The target is an SMI1/KNR4 family protein.

Target sequence: MNYEFVVKEIFNDLELFMCFKDEYKMLSNIFNISALNYDNKEEWLNSINDTLEGKLENGNFGVQTGFGADVGKEKTIIYCDFTDEEFEISTEKFKELSEIWFEKLEDFYKTKSTY

Starting minibinder: GKKKLYITRDGRERALVSHIDKKGEELIFNFDLTDKKPVEEVWVLLIVDGNIFPFFVEVEKTEITLDNIDDIVEDIIKKIQ

Folding the sequences together gives this model.
């Protein structure tokens, strides 16, 4: 699974994005949209971890515009409510990628704030 | 632009307006209509090769309706182009 971090200028401000290729682009979309709602990180990661630990049967959460995740113990479905597209990924892999994304995003905002 | 009304799984009423810019890249203007309250910013999704690059655009505080949504989109397009 290949991805890269991309920095783009939006209205004279730099923003970080995570870009996947081919069928994995739904991951790009949910991560990139989450950046504008960064204070939801705790809810996001708790939903995954509580499901993996058996505290929840399903860890479901939505993000802006109708993207979201249905988190099961083994499989997670990433969805978009306006295209009706879905993408399936293992929940352990989704956790790994989510942690990578939020760590990079935090580092980006620390660096951005010092410039 | 093409319009679509939809309801998210968490029960929010949304409208989107699609616009193709001069480069052939898609902009999706996304509006939350649920609460019928004035808004001060609009979600814009720039789509390049299937990747979404979201941002906000500030707008004059106004209630979004199906009657004024196209005018609001036109004003935003003038700001970002």
């Amino acid at each position: 699974m290949n991805y890269e971090f991309v920095v783009k200028e939006i209205f004279n401000d730099l923003e970080l994005f995570m870009c996947f290729k081919d069928e994995y682009k739904m991951l790009s979309n949910i991560f990139n949209i989450s950046a504008l709602n960064y204070d939801n990180k705790e809810e996001w990661l708790n939903s995954i971890n509580d499901t993996l630990e058996g505290k929840l049967e399903n860890g479901n959460f939505g993000v802006q515009t109708g993207f979201g995740a249905d988190v099961g113990k083994e499989k997670t479905i990433i969805y978009c409510d306006f295209t009706d597209e879905e993408f399936e990924i293992s929940t352990e892999k989704f956790k790994e990628l989510s942690e990578i994304w939020f760590e990079k995003l935090e580092d980006f905002y620390k660096t951005k704030s010092t410039y | 632009g093409k319009k679509k009304l939809y309801i998210t799984r968490d029960g929010r009423e949304r409208a989107l307006v699609s616009h193709i810019d001069k480069k052939g890249e898609e902009l999706i203007f996304n509006f939350d209509l649920t609460d019928k309250k004035p808004v001060e910013e609009v979600w814009v999704l720039l789509i390049v090769d299937g990747n979404i690059f979201p941002f906000f655009v500030e707008v004059e505080k106004t209630e979004i309706t199906l009657d004024n949504i196209d005018d609001i989109v036109e004003d935003i397009i003038k700001k970002i182009q």

All the structures and binding outcomes described here came from computation, and none was measured.

The first design carried Y6F and N30V, and its predicted binding decreased. Binder Tyr6, on strand 1, had hydrogen-bonded to the backbone of target Thr65 and lain against Thr65, Asp81 and Phe82. Phenylalanine, lacking the hydroxyl, kept only Phe82. On strand 3, Val30 lost the asparagine's contact with Thr65, so both changes loosened the hold on that target loop.

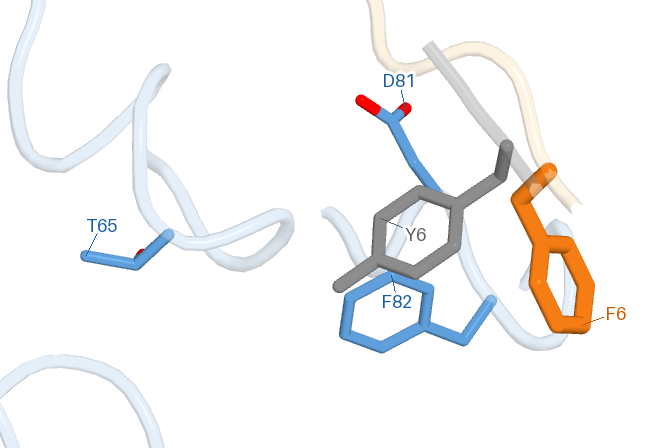
Y6F beside target Thr65, Asp81 and Phe82, with the old side chain gray, the new one orange and target residues blue. These views use one predicted model apiece and draw its polar contacts as dashes; a bond that most other predictions lack is treated as absent in the text.

The combination of L45I, L46M, G50L and F53L was predicted to be highly unfavorable for binding. Binder Leu45, on strand 4, had rested on target Thr65 and Phe82, and Phe53, on strand 5, had covered target Lys8, Phe17 and Cys19. Leu46 and Gly50 had only grazed the surface. No reliable complex emerged, so the damage could not be traced to one mutation.

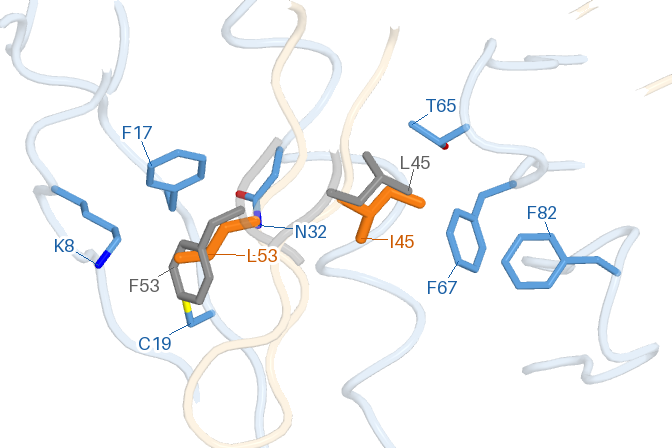
F53L and L45I with target Lys8, Phe17, Cys19, Thr65 and Phe82.

Together, K4E, L45I, P54A and F56D appeared to impair modelled binding severely, again leaving the binder's placement uncertain. Binder Pro54 had nestled among target Phe17, Asn32, Ile33 and Leu36, with Phe56 also on Leu36. Shrinking one and charging the other probably suited this largely nonpolar patch poorly. Binder Lys4, which had hydrogen-bonded to the target's Phe82 backbone, also had its charge reversed.

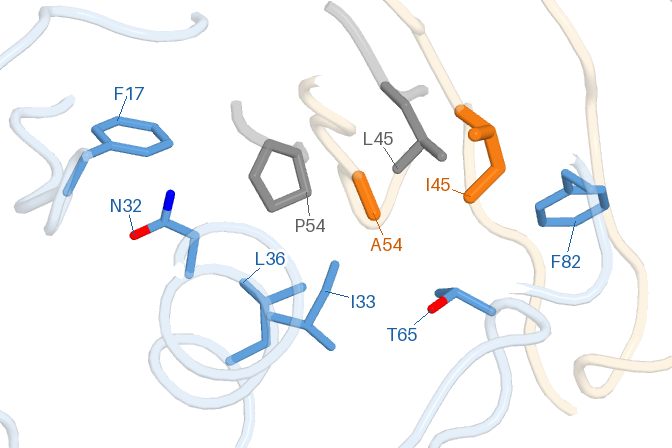
P54A and L45I with target Phe17, Asn32, Ile33, Leu36, Thr65 and Phe82.

The binder bearing R9F and D49G fell far short of the best design so far, still the starting one, and had no dependable predicted pose. From its loop, binder Arg9 had formed salt bridges with target Asp70, Asp81 and Glu86, which phenylalanine cannot do. Binder Asp49 had bonded to target Lys25 through its backbone, something glycine could in principle preserve, making the lost charge at position 9 the likelier cause.

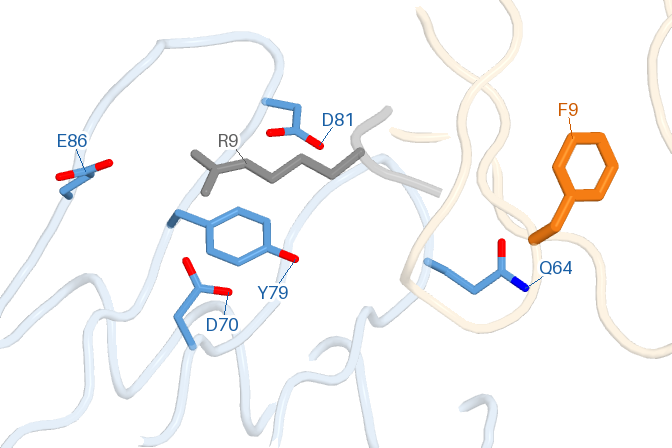
R9F, laid onto the earlier design's pose, near target Asp70, Tyr79, Asp81 and Glu86.

With G50A and F53V, predicted binding dropped sharply, and the model could not settle on a complex. A short, branched valine may have covered too little of target Phe17 and its neighbors. Binder Gly50 had only brushed target Lys25 and Asn29, but glycine permits loop conformations that even alanine resists, so either change could have mattered.

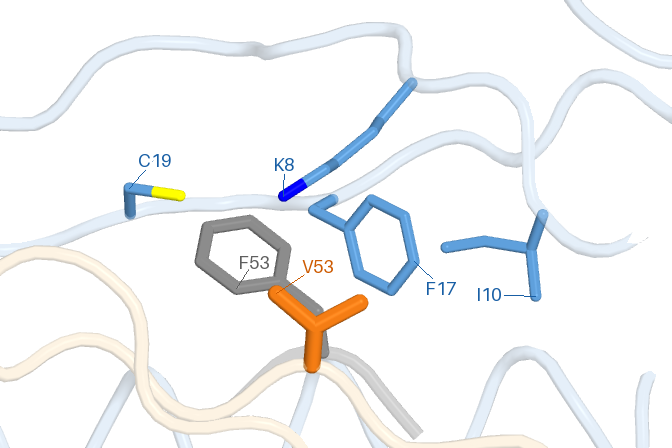
F53V with target Lys8, Ile10, Phe17 and Cys19.

Against the best design so far, R9Y, L46W, G50D and I52Y were predicted to make a poorer binder. Binder Tyr9 still touched target Tyr79, but the salt bridges were gone. On strand 5, Tyr52 stayed against target Asn29 and Phe67 while losing Ile33 and the backbone hydrogen bonds to Asn29 and Asn32. Binder Trp46 gained packing on target Lys8 and Ile10, evidently too little to compensate, and Asp50 merely skimmed Lys25.

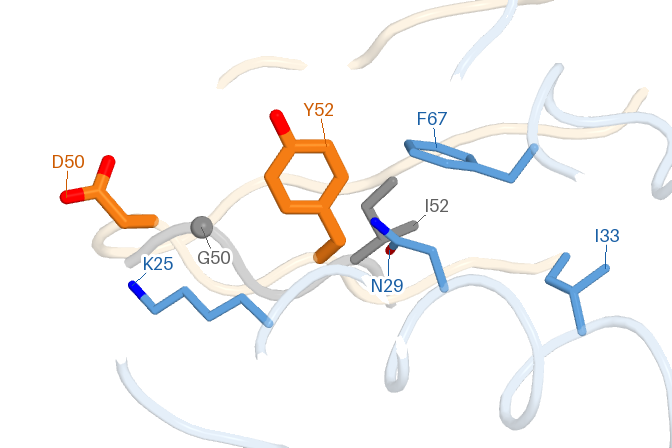
I52Y and G50D with target Lys25, Asn29, Ile33 and Phe67.

For R14Y and N51F, the computed change in binding was a decrease. Binder Arg14, on strand 2, had leaned on target Thr65, which the tyrosine scarcely reached. On strand 5, Phe51 lay against target Cys19, Lys25 and Ser28 but could not reproduce the asparagine's hydrogen bond to Ser28. Extra nonpolar surface seemed a poor exchange for that polar fit.

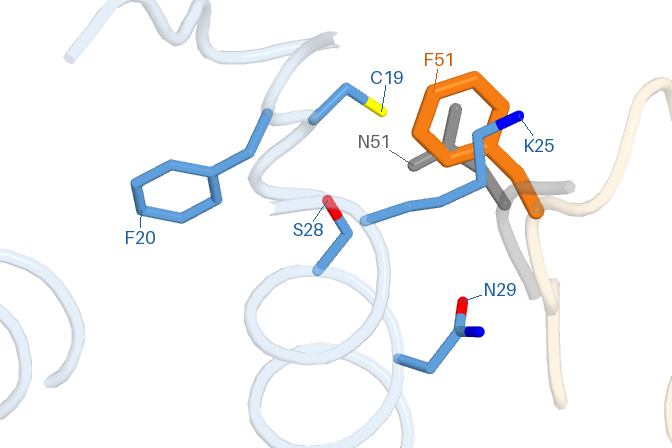
N51F with target Cys19, Lys25 and Ser28.

The pair R9L and F56N was strongly unfavorable for predicted binding and yielded no trustworthy pose. Leucine offered no charge to the target's acidic cluster, while asparagine put a polar group where binder Phe56 had met target Leu36. Both were plausible mismatches, and this design could not separate them.

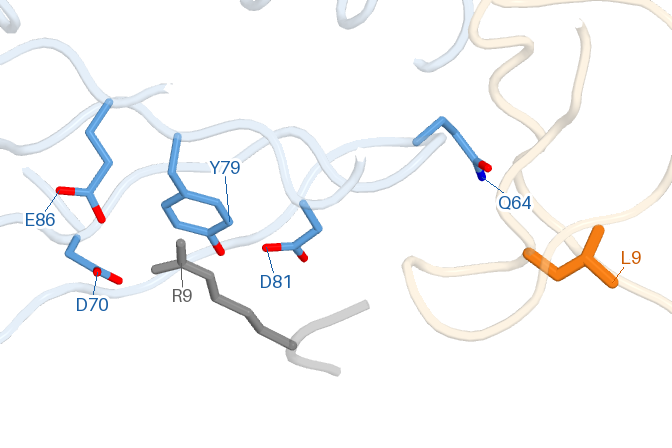
R9L, laid onto the earlier design's pose, near target Asp70, Tyr79, Asp81 and Glu86.

In the model, Y6W, R14N, G50D and I80V appeared to weaken binding greatly. Binder Trp6 packed against target Gly66, Asp81 and Phe82 but left Thr65, as did Asn14. Val80, on the binder's helix, kept contact with target Phe11. Binder Asp50 gained a salt bridge to target Lys25, yet its neighbors Asp49 and Asn51 lost their hydrogen bonds to Lys25 and Ser28, suggesting that the loop had been disturbed.

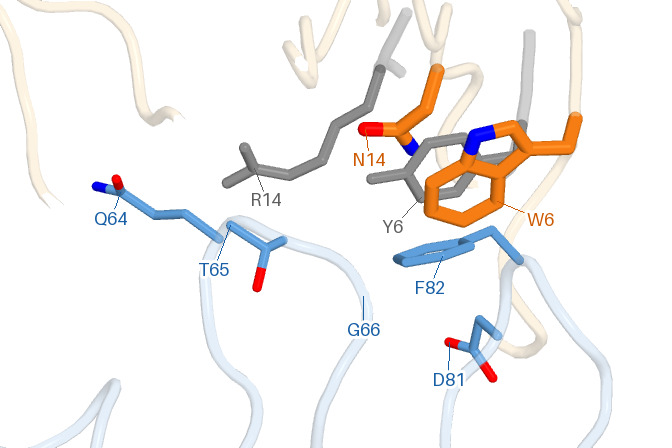
Y6W and R14N with target Gln64, Thr65, Gly66, Asp81 and Phe82.

The binder bearing L45F, D49N, I52T and F53L outperformed the best design so far in predicted binding, and all four mutations were carried forward. Binder Thr52 gave up target Ile33 but hydrogen-bonded to Asn29, while its backbone bonded to Ser28 and Asn32. A small hydroxyl-bearing residue plausibly suited this polar helix face. Binder Phe45 added target Phe67 to its contacts, Asn49 kept the backbone bond to Lys25, and Leu53 retained only Phe17. No mutation could claim the gain alone, but F53L, previously part of a large loss, was tolerable in this setting.

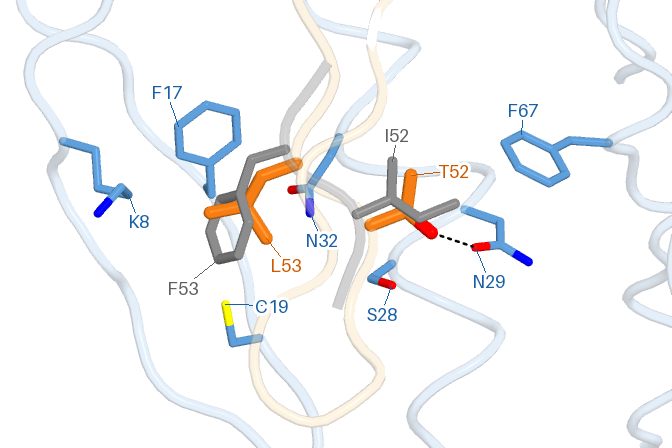
I52T and F53L with target Phe17, Ser28, Asn29, Asn32 and Phe67.

Here K4H and N51R lowered predicted binding steeply, with no credible complex. Binder Asn51 had been tucked against target Cys19 and Ser28, hydrogen-bonding to Ser28 and the Phe20 backbone. Arginine was probably too long for that site and brought a positive charge near target Lys25. Histidine at binder position 4 may also have fallen short of the Phe82 backbone.

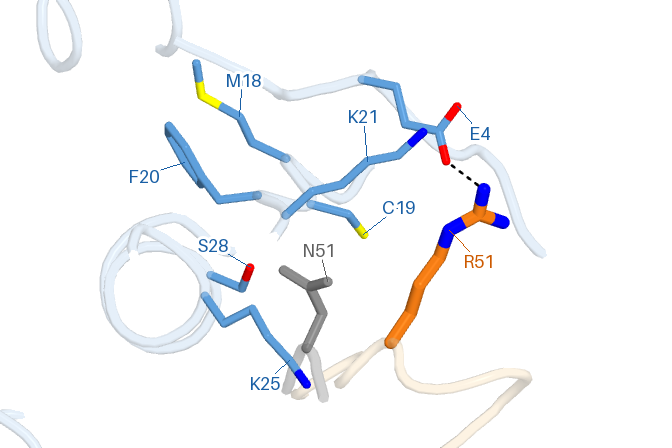
N51R with target Cys19, Phe20, Lys21, Lys25 and Ser28.

Compared with the best design so far, Y6F, D21N, F45L and T52I were expected to leave a weaker binder. Restoring binder Ile52 removed the hydrogen bonds to target Ser28 and Asn29, supporting the case for threonine. However, Leu45 also lost target Thr65 and Phe82, and Phe6 lost the bond to the Thr65 backbone. Binder position 21 had no stable contact with either side chain.

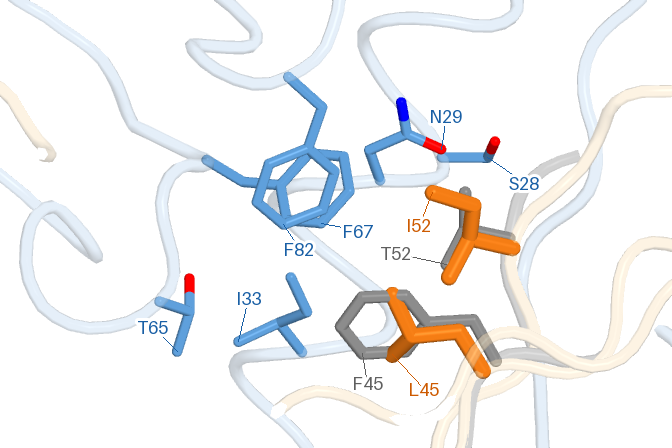
T52I and F45L with target Ser28, Asn29, Thr65, Phe67 and Phe82.

With F45A and I80M, the predicted change in binding was an increase, and both mutations were kept. Binder Ala45 touched only target Thr65, giving up Phe67 and Phe82, while Met80 met Phe11 as isoleucine had. Elsewhere, binder Arg9 regained a salt bridge to target Glu86 that had lapsed earlier, and Tyr6 picked up Gly66 while losing its hydrogen bond to Thr65. The contacts did not clearly explain the gain, but neither that bond nor a large residue at position 45 seemed essential.

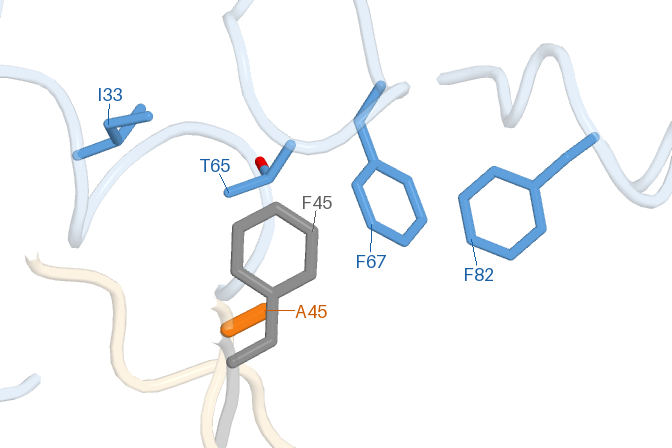
F45A with target Ile33, Thr65, Phe67 and Phe82.

The mutations R9V and L46Y were very unfavorable for computed binding. Binder Val9 still touched target Asp81 but lost the salt bridges to Asp81 and Glu86, the backbone hydrogen bond and the contact with Tyr79. Binder Lys4 also came away from target Phe82. Since Tyr46 packed on target Lys8 much as leucine had, suspicion fell mainly on the missing arginine.

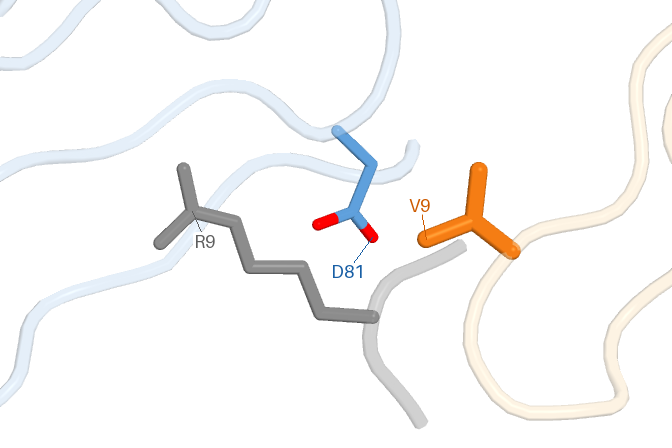
R9V beside target Asp81, with the old binder laid onto the new pose.

Combining R9W and N51H appeared to harm predicted binding badly and left the pose unresolved. Tryptophan could stack on target Tyr79 in principle, but could not balance the nearby carboxylates. Histidine can form hydrogen bonds, though its ring may not have matched the geometry of binder Asn51 against target Phe20 and Ser28.

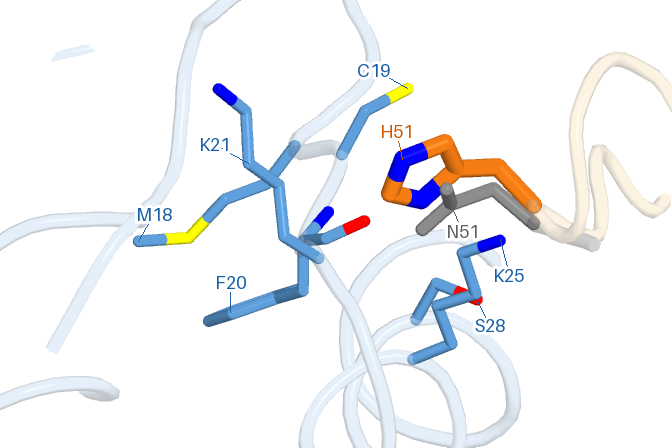
N51H, laid onto the earlier design's pose, with target Cys19, Phe20, Lys25 and Ser28.

The binder bearing Y6F and I28N underperformed the best design so far in the prediction. Binder Phe6 kept target Phe82 but lost Gly66 and Asp81. On strand 3, binder Ile28 had also packed on Phe82, whereas the polar asparagine made no lasting contact. Binder Lys4 left Phe82 as well, so thinner coverage of that ring was a plausible cause.

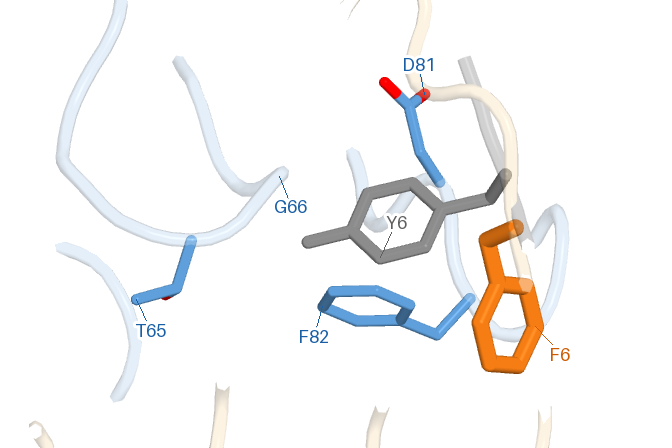
Y6F with target Thr65, Gly66, Asp81 and Phe82.

The best design overall was the one that introduced F45A and I80M. It differed from the start by L45A, D49N, I52T, F53L and I80M, and was predicted to bind far better, with a confidently modelled interface.

Final sequence: GKKKLYITRDGRERALVSHIDKKGEELIFNFDLTDKKPVEEVWVALIVNGNTLPFFVEVEKTEITLDNIDDIVEDIIKKMQ

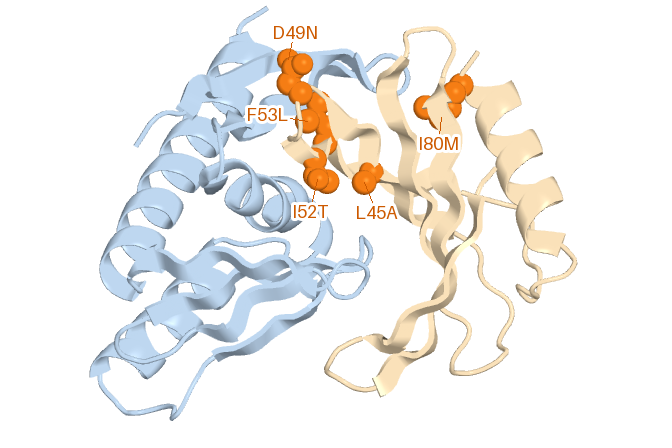
The whole final complex, with the target pale blue, the binder pale orange and side chains that differ from the start as orange spheres.

Taken together, the predictions favored a binder that matched the target's polar sites closely and covered its exposed hydrophobic residues, although mutations always came in groups and single assignments remained inferences. The clearest preference was for binder Arg9 against target Asp81 and Glu86, since every design with an aromatic or aliphatic replacement lost ground. Along the target helix bearing Lys25, Ser28, Asn29 and Asn32, they favored compact polar residues, binder Asn51 and Thr52, with backbone hydrogen bonds from positions 49 and 52 and glycine retained at 50.

Nonpolar contacts carried most of the rest. Binder Tyr6, Leu16 and Ile28 surrounded target Phe82, with Lys4 bonding to its backbone. Binder Leu53 and Pro54 covered target Phe17, Trp43 lay on Ile33 and Leu36, and Phe55, Val57 and Met80 gathered around Phe11. Position 45 accepted both alanine and phenylalanine. The predictions argued against removing the charge at binder position 9, replacing Tyr6 or Gly50, enlarging residue 51, or putting polar side chains at 28 and 56.